Student: What is the starting design, and how does it sit on its target?

Tutor: It is an antibody Fv against small ribosomal subunit protein uS8.

Target sequence: MTMSDPIADMLTRIRNANTAKHDTVDVPASKMKIAIAEILLKEGYIKSFEIEEVGSFKTIHITLKYGKDKNEKVITGLKRISKPGLRVYANSTELPRVLGGLGVAIISTNKGVLTDKAARNANVGGEVLAFIW

Starting design: VH: QVQLVQSGAEVKKPGASVKLSCKASGYDPGFEVIHWVRQAPGQSLEWLGWINLNFPASQYSQKFQDRVTITRDTSARTSYMELSSLRSGDTAVYFCARDPDEDDGIYFEYWGKGTLVTVSS VL: DIQMTQSPDSLAVSLGERATINCKSSQSVLYEGSGKNYLAWYQQKPGQPPKVLIYWASTRASGVPDRFSASGSGTDFTLTISSLQAADVAVYYCHQRLSDESTFGQGTKVEIK

In silico complex, binder last:
Amino acid sequence: MTMSDPIADMLTRIRNANTAKHDTVDVPASKMKIAIAEILLKEGYIKSFEIEEVGSFKTIHITLKYGKDKNEKVITGLKRISKPGLRVYANSTELPRVLGGLGVAIISTNKGVLTDKAARNANVGGEVLAFIW
Amino acid sequence: QVQLVQSGAEVKKPGASVKLSCKASGYDPGFEVIHWVRQAPGQSLEWLGWINLNFPASQYSQKFQDRVTITRDTSARTSYMELSSLRSGDTAVYFCARDPDEDDGIYFEYWGKGTLVTVSS
Amino acid sequence: DIQMTQSPDSLAVSLGERATINCKSSQSVLYEGSGKNYLAWYQQKPGQPPKVLIYWASTRASGVPDRFSASGSGTDFTLTISSLQAADVAVYYCHQRLSDESTFGQGTKVEIK
Repeated sequence: MTMSDPIADMLTRIRNANTAKHDTVDVPASKMKIAIAEILLKEGYIKSFEIEEVGSFKTIHITLKYGKDKNEKVITGLKRISKPGLRVYANSTELPRVLGGLGVAIISTNKGVLTDKAARNANVGGEVLAFIW
Repeated sequence: QVQLVQSGAEVKKPGASVKLSCKASGYDPGFEVIHWVRQAPGQSLEWLGWINLNFPASQYSQKFQDRVTITRDTSARTSYMELSSLRSGDTAVYFCARDPDEDDGIYFEYWGKGTLVTVSS
Repeated sequence: DIQMTQSPDSLAVSLGERATINCKSSQSVLYEGSGKNYLAWYQQKPGQPPKVLIYWASTRASGVPDRFSASGSGTDFTLTISSLQAADVAVYYCHQRLSDESTFGQGTKVEIK
């Protein structure tokens, strides 16, 4: 049975679409991916997203965000942090700050998928999934 | 171009400690992980651990975690590896290494020249 | 821990002939999440640090000549030098990065016959 890496697949799809200056990108839905999309929306990195059902499968339809034109990117970088062969964890007092707080770190915690700021406020740590800036 | 510059050779007596350094230079991606790997004469490579230079994350080999301490100086882009309670079996060349900057790069693309540590009575 | 075993321990091959090195892991190094094998091959010459030749089991690193190729999946891997040159005299190591405790094979010394 082949299983997708849900976080790596999502980040790769967004990065490729952003680099290619596409208007939208589709990502297979899951609870964790929806939580990440909510963070991207709340933090202003994407314009919107919708959950679409195609047959028995759900898809996250993401509308990407650009500046004045598509040469001015809102997402300037995406980096997968924790991965096989280099798993990265941080406790609540050691959570990373991306660009001094101008970017976000996405943390998988026992209270859900949170930004570094939200995880710090909730006094939880977890697996450091990605940096977005 | 990325380079890893290591400290010079060390001669130590059994029971002592040694502290080695590895300084990264060149392109700074702002998220650097330095691995420490050793090789005894005529033997294979052994991974000792890694440290992130930019925030407090590290991992140690289970074999060495009781004797190895890996630290960092973020502003100097330098990792230090200290091995305590030295014995003759710790005589080896100690390398530092780094993965490439690409997201999916999981192999040691950059290596220091290595530091020989000789433990002799 | 995932143990890596290479065969043979040493190999003598005439110039221009094919050299084949095998590597077996005690557990699969295939990550189902990405579909990639977390296995690399390194070349090490005397007095030098190792140099990566192959990553992801079969992808040739930048600057590595075409005579180096590699294949395999799961637990069985092969490095092939299609036409041995004098510059290829070295010790070759396989290395897994799937587990938190990464491990190397014991090495295979390649010499000119």

All structures and binding effects here are computed, and none has been tested experimentally. Numbering runs sequentially along each chain.

VH F31, V33, W50 and F55 cover a largely hydrophobic target patch including I81, L86, V88, P96 and F131. VH D103 forms salt bridges with target R15 and K79. VL Y31 and Y38 rest against target P84, while VL R97 and L98 hydrogen-bond to the backbone of target G85.

Student: What happens with VH V to W at position 33 and G to D at position 105?

Tutor: Predicted binding is improved, and this variant becomes the parent. VH V33 touches target L86, whereas the larger tryptophan also reaches I81. VH D105 makes no lasting contact. Extra hydrophobic burial might help, but neither mutation is tested alone.

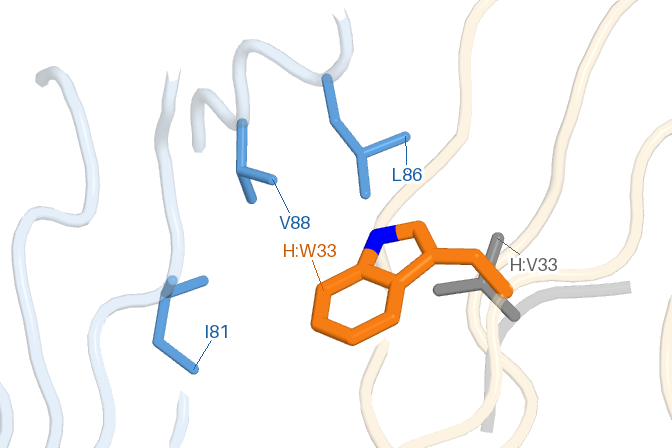
VH V to W at position 33 beside target I81, L86 and V88, with the old side chain gray, the new one orange and target residues blue. Throughout, dashed lines are the polar contacts of just the one model drawn; the discussion ignores those that don't recur across predictions.

Student: What about VH F to M at position 55, with VL S to A at position 34 and Y to V at position 38?

Tutor: It scores far below the parent. VH F55 lies against target I81, P96 and F131, while methionine only grazes the patch. VL A34 loses a faint touch on target D5, and VL V38 still meets P84. Losing the flat aromatic ring at VH 55 is a plausible cause.

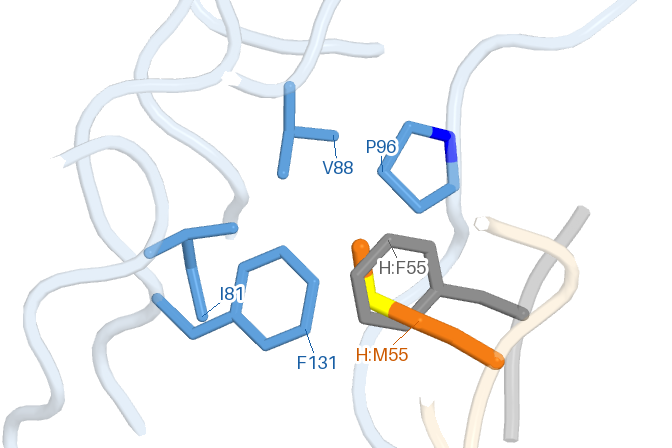
VH F to M at position 55, with target I81, V88, P96 and F131.

Student: And VH W to V at position 33 with N to V at position 52?

Tutor: The modelled interaction gets stronger, making this the parent, with VH D105 retained. VH V33 again touches only target L86, and VH F31 takes over I81, so the tryptophan is dispensable here. VH F55 gains target V128, and VH P56 gains E94. Neither residue at VH 52 makes steady contact, so any benefit there is presumably indirect, perhaps through loop shape.

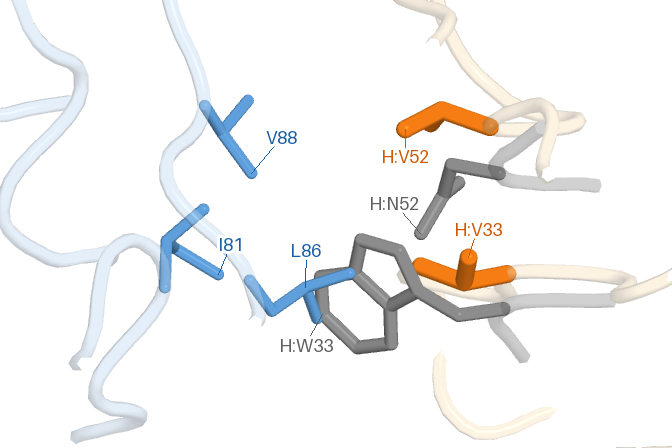
VH W to V at position 33 and N to V at position 52, with target I81, L86 and V88.

Student: How does VH D to A at position 103 fare with VL Y to W at position 31?

Tutor: Predicted affinity is lower. VH alanine keeps a backbone hydrogen bond to target K83, but loses the salt bridges to R15 and K79 and the hydrogen bond to R80's backbone. VL W31 meets target P84 as tyrosine does. That points toward the missing carboxylate, which suits this basic region.

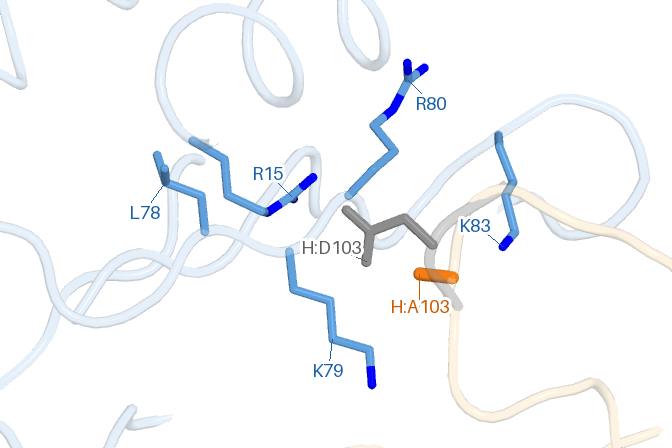
VH D to A at position 103, with target R15, L78, K79, R80 and K83.

Student: Suppose VH takes F to L at position 55 and D to I at position 103?

Tutor: That variant is predicted to bind much more weakly. VH L55 keeps target P96 but lets go of V88, V128 and F131. VH I103 leans on target L11 and R15 without the aspartate's polar bonds. VH E102 picks up a salt bridge to R15, apparently too little to compensate.

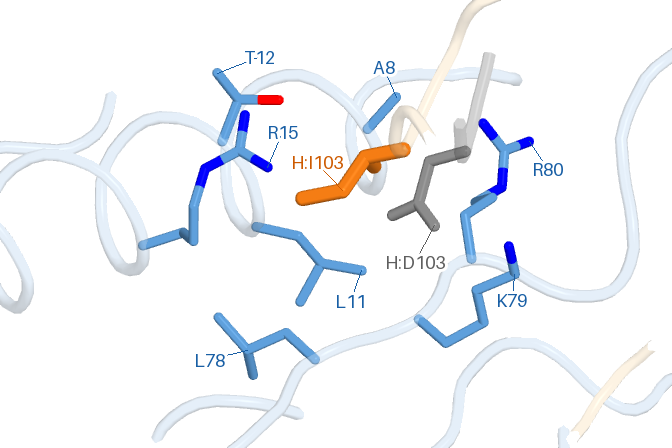
VH D to I at position 103, with target residues including L11, R15, K79 and R80.

Student: What comes of VH G to L at position 30 and E to D at position 102, plus VL S to R at position 99?

Tutor: This scores above the parent and replaces it. VH G30 only skims target F131, whereas leucine nestles against L99, F131 and W133. VH F31 trades F131 for L86 and V88. VH D102 stays marginal, and VL R99 has no steady partner. The added hydrophobic contact is the likeliest explanation, though all three mutations carry forward together.

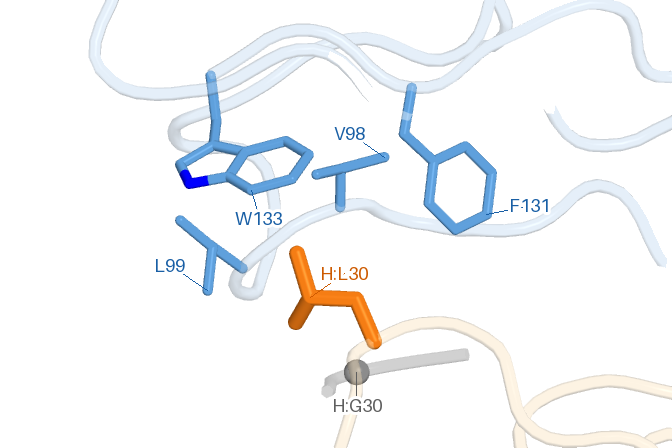
VH G to L at position 30, with target V98, L99, F131 and W133.

Student: And VH D to P at position 102 with VL Y to D at position 38?

Tutor: Predicted binding is greatly reduced. VH P102 loses light contacts with target K79 and K83, and VL D38 no longer covers P84. The salt bridge from VH D104 to target R80 also goes. Proline may distort the loop, and aspartate is a poor substitute for a ring stacked against the target's proline.

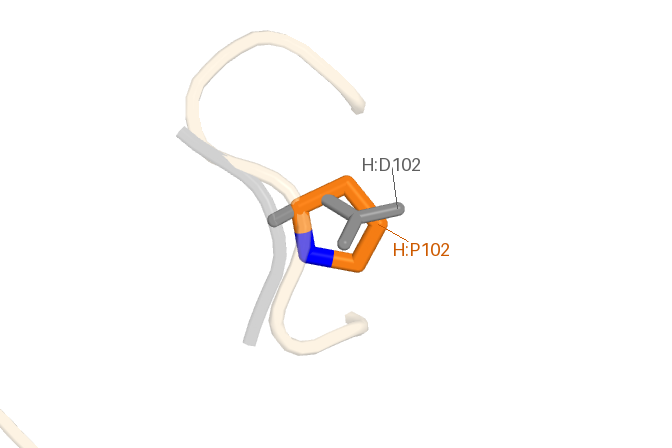
VH D to P at position 102, with no target residue near enough to draw.

Student: What if VL takes V to L at position 29, S to D at position 34 and R to S at position 99?

Tutor: Predicted binding is essentially unchanged, so the parent stays. VL positions 29 and 34 make no steady contact before or after. VL S99 brushes target G85, and VL L98 regains a backbone hydrogen bond there. This suggests that VL R99 is not essential.

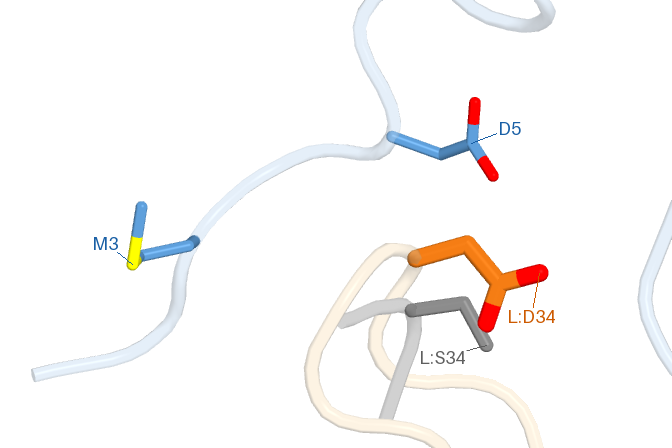
VL S to D at position 34, with target M3 and D5.

Student: How about VH A to L at position 57 with VL Y to V at position 38?

Tutor: The modelled interaction gets weaker. VH A57 sits lightly by target V88 and Y89, while leucine reaches A90 and E94. However, VH F55 loses V88 and VH P56 loses E94, so the extra bulk may displace its neighbors. VL V38 still touches target P84, but its smaller surface could also cost something.

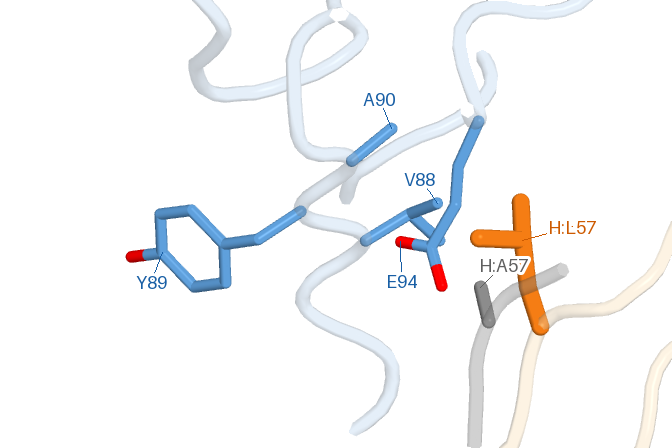
VH A to L at position 57, with target V88, Y89, A90 and E94.

Student: And VH P to T at position 56 with VL D to V at position 100?

Tutor: It scores about level with the parent, which is kept. VH threonine meets target E94 just as proline does, and VL V100 gives up only a glancing contact with R87. Both positions seem to tolerate these mutations.

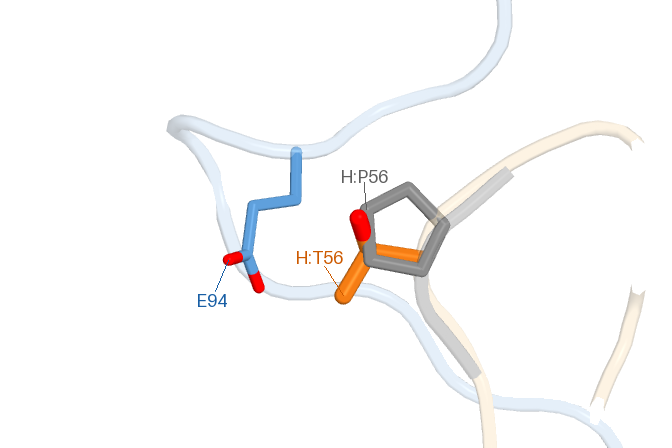
VH P to T at position 56, with target E94.

Student: What does VH F to I at position 55 do alongside VL R to W at position 97?

Tutor: Predicted affinity is much lower. VH I55 holds target P96 but loses V88 and F131, and VH W50 also comes off V88. VL position 97 only brushes target G85 as tryptophan, and was already marginal as arginine. Like leucine, isoleucine seems unable to span the patch that phenylalanine covers.

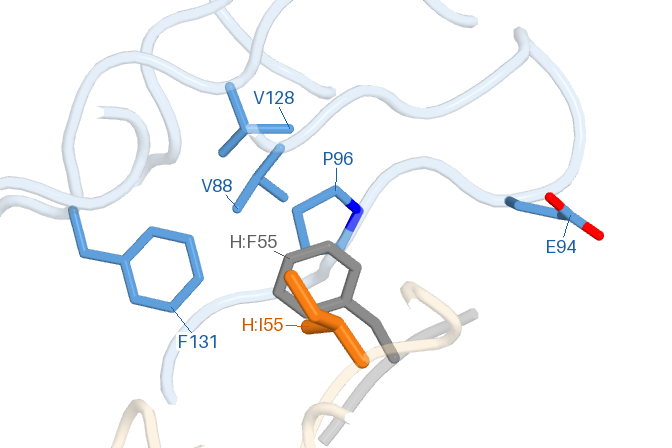
VH F to I at position 55, with target V88, E94, P96, V128 and F131.

Student: What about VH F to Y at position 55 and D to T at position 102?

Tutor: It is predicted to bind more weakly. Despite its ring, VH Y55 keeps only target P96, and VH W50 again loses V88. VH T102 remains at the fringe of target K79. The added hydroxyl may push the ring out of its hydrophobic seat.

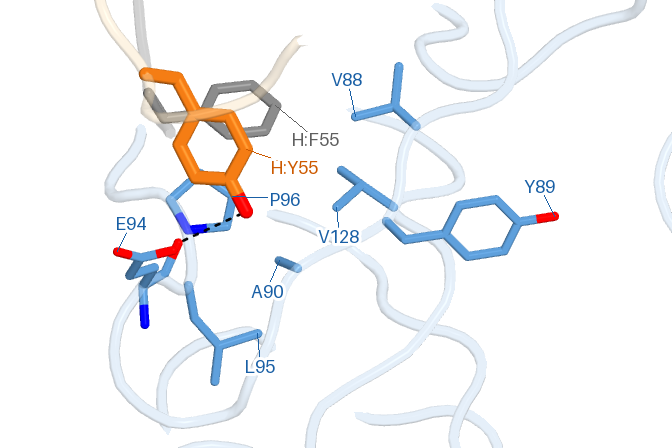
VH F to Y at position 55, with target residues including V88, E94, P96 and V128.

Student: And VH F to Y at position 55 with D to G at position 102?

Tutor: Here the variant falls far below the parent. VH Y55 hydrogen-bonds to the backbone of target E94 and touches P96, but still misses V88 and F131. Only VH 102 differs from the preceding variant, so glycine appears more costly than threonine. Both merely graze target K79, so contacts there don't explain the gap, though greater loop flexibility might.

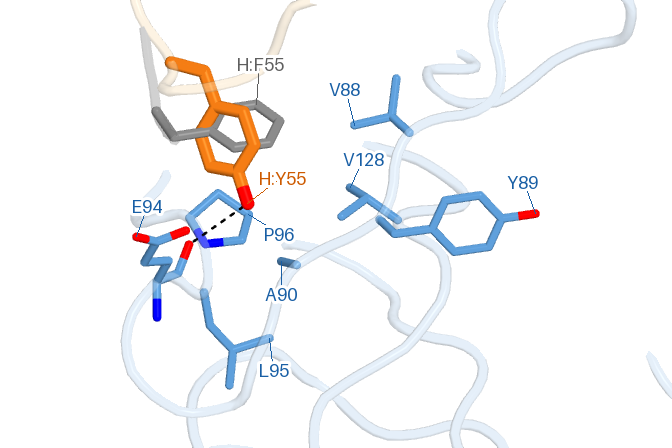
VH F to Y at position 55, with target residues including Y89, E94, L95 and P96.

Student: How does VH F to W at position 55 do with VL Y to V at position 38?

Tutor: Predicted binding drops sharply. VH W55 touches target V88, P96 and V128 but loses F131, while VL V38 stays against P84. Farther away, VH D103 loses its backbone bond to target K83 and VH D104 its salt bridge to R80. The bigger ring may shift the fit, but the VL mutation could share the blame.

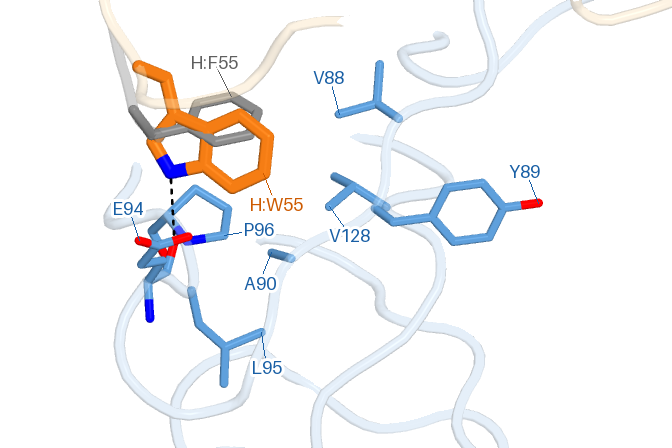
VH F to W at position 55, with target residues including V88, E94, P96 and V128.

Student: And VH A to L at position 57 with I to R at position 106?

Tutor: It scores far below the parent, and its placement is too uncertain to assign contacts. In the parent, VH A57 skims target V88 and Y89, and VH I106 lies against K83 and G85. Arginine would put positive charge beside that lysine, but repulsion is only a guess, and VH L57 also appears in an earlier weaker variant.

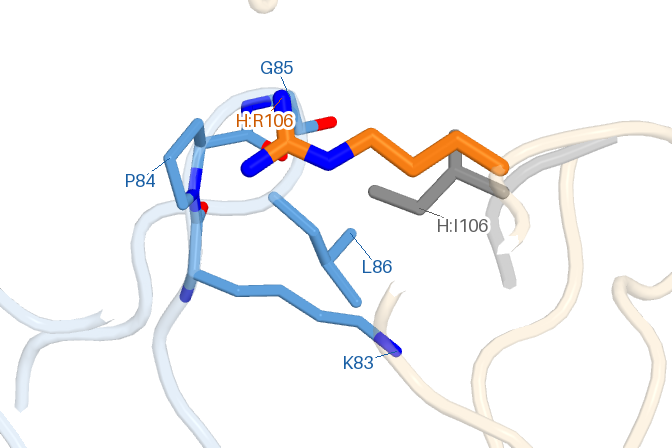
VH I to R at position 106, overlaid on the parent's pose, with target K83, P84, G85 and L86.

Student: Which design comes out best overall?

Tutor: The current parent, which has a confidently modelled interface and is predicted to bind far more tightly than the start. It carries VH G to L at position 30, N to V at position 52, E to D at position 102 and G to D at position 105, plus VL S to R at position 99.

Final design: VH: QVQLVQSGAEVKKPGASVKLSCKASGYDPLFEVIHWVRQAPGQSLEWLGWIVLNFPASQYSQKFQDRVTITRDTSARTSYMELSSLRSGDTAVYFCARDPDDDDDIYFEYWGKGTLVTVSS VL: DIQMTQSPDSLAVSLGERATINCKSSQSVLYEGSGKNYLAWYQQKPGQPPKVLIYWASTRASGVPDRFSASGSGTDFTLTISSLQAADVAVYYCHQRLRDESTFGQGTKVEIK

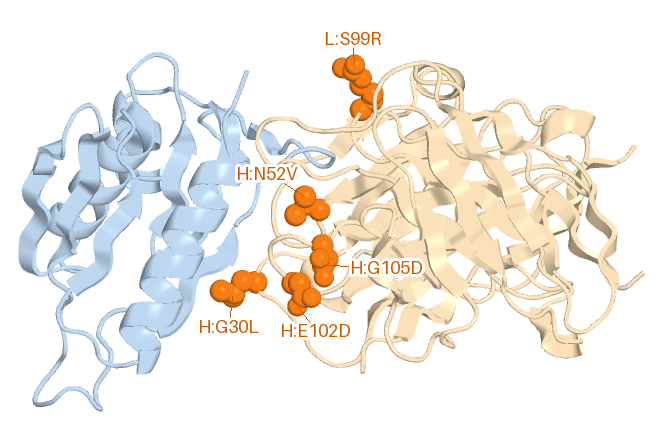
The whole final complex, with the target pale blue, the binder pale orange and side chains that differ from the start as orange spheres.

Student: So what does this target want from a binder?

Tutor: The predictions favor well-fitted hydrophobic side chains on its nonpolar surface: VH L30 against target L99, F131 and W133, VH F31, V33 and W50 around L86, and VH F55 across V88, P96 and F131. They favor acids facing its basic region, with VH D103 pairing with target R15 and K79, and VH D104 with R80. They also favor keeping VH I106 beside target K83, and VL Y31 and Y38 against P84.

Every variant replacing VH F55, VH D103 or VL Y38 has weaker predicted binding, as do those with leucine at VH 57, proline, glycine or threonine at VH 102, or arginine at VH 106. Since these mutations always come with others, individual blame remains an inference, but they are the ones the predictions suggest avoiding.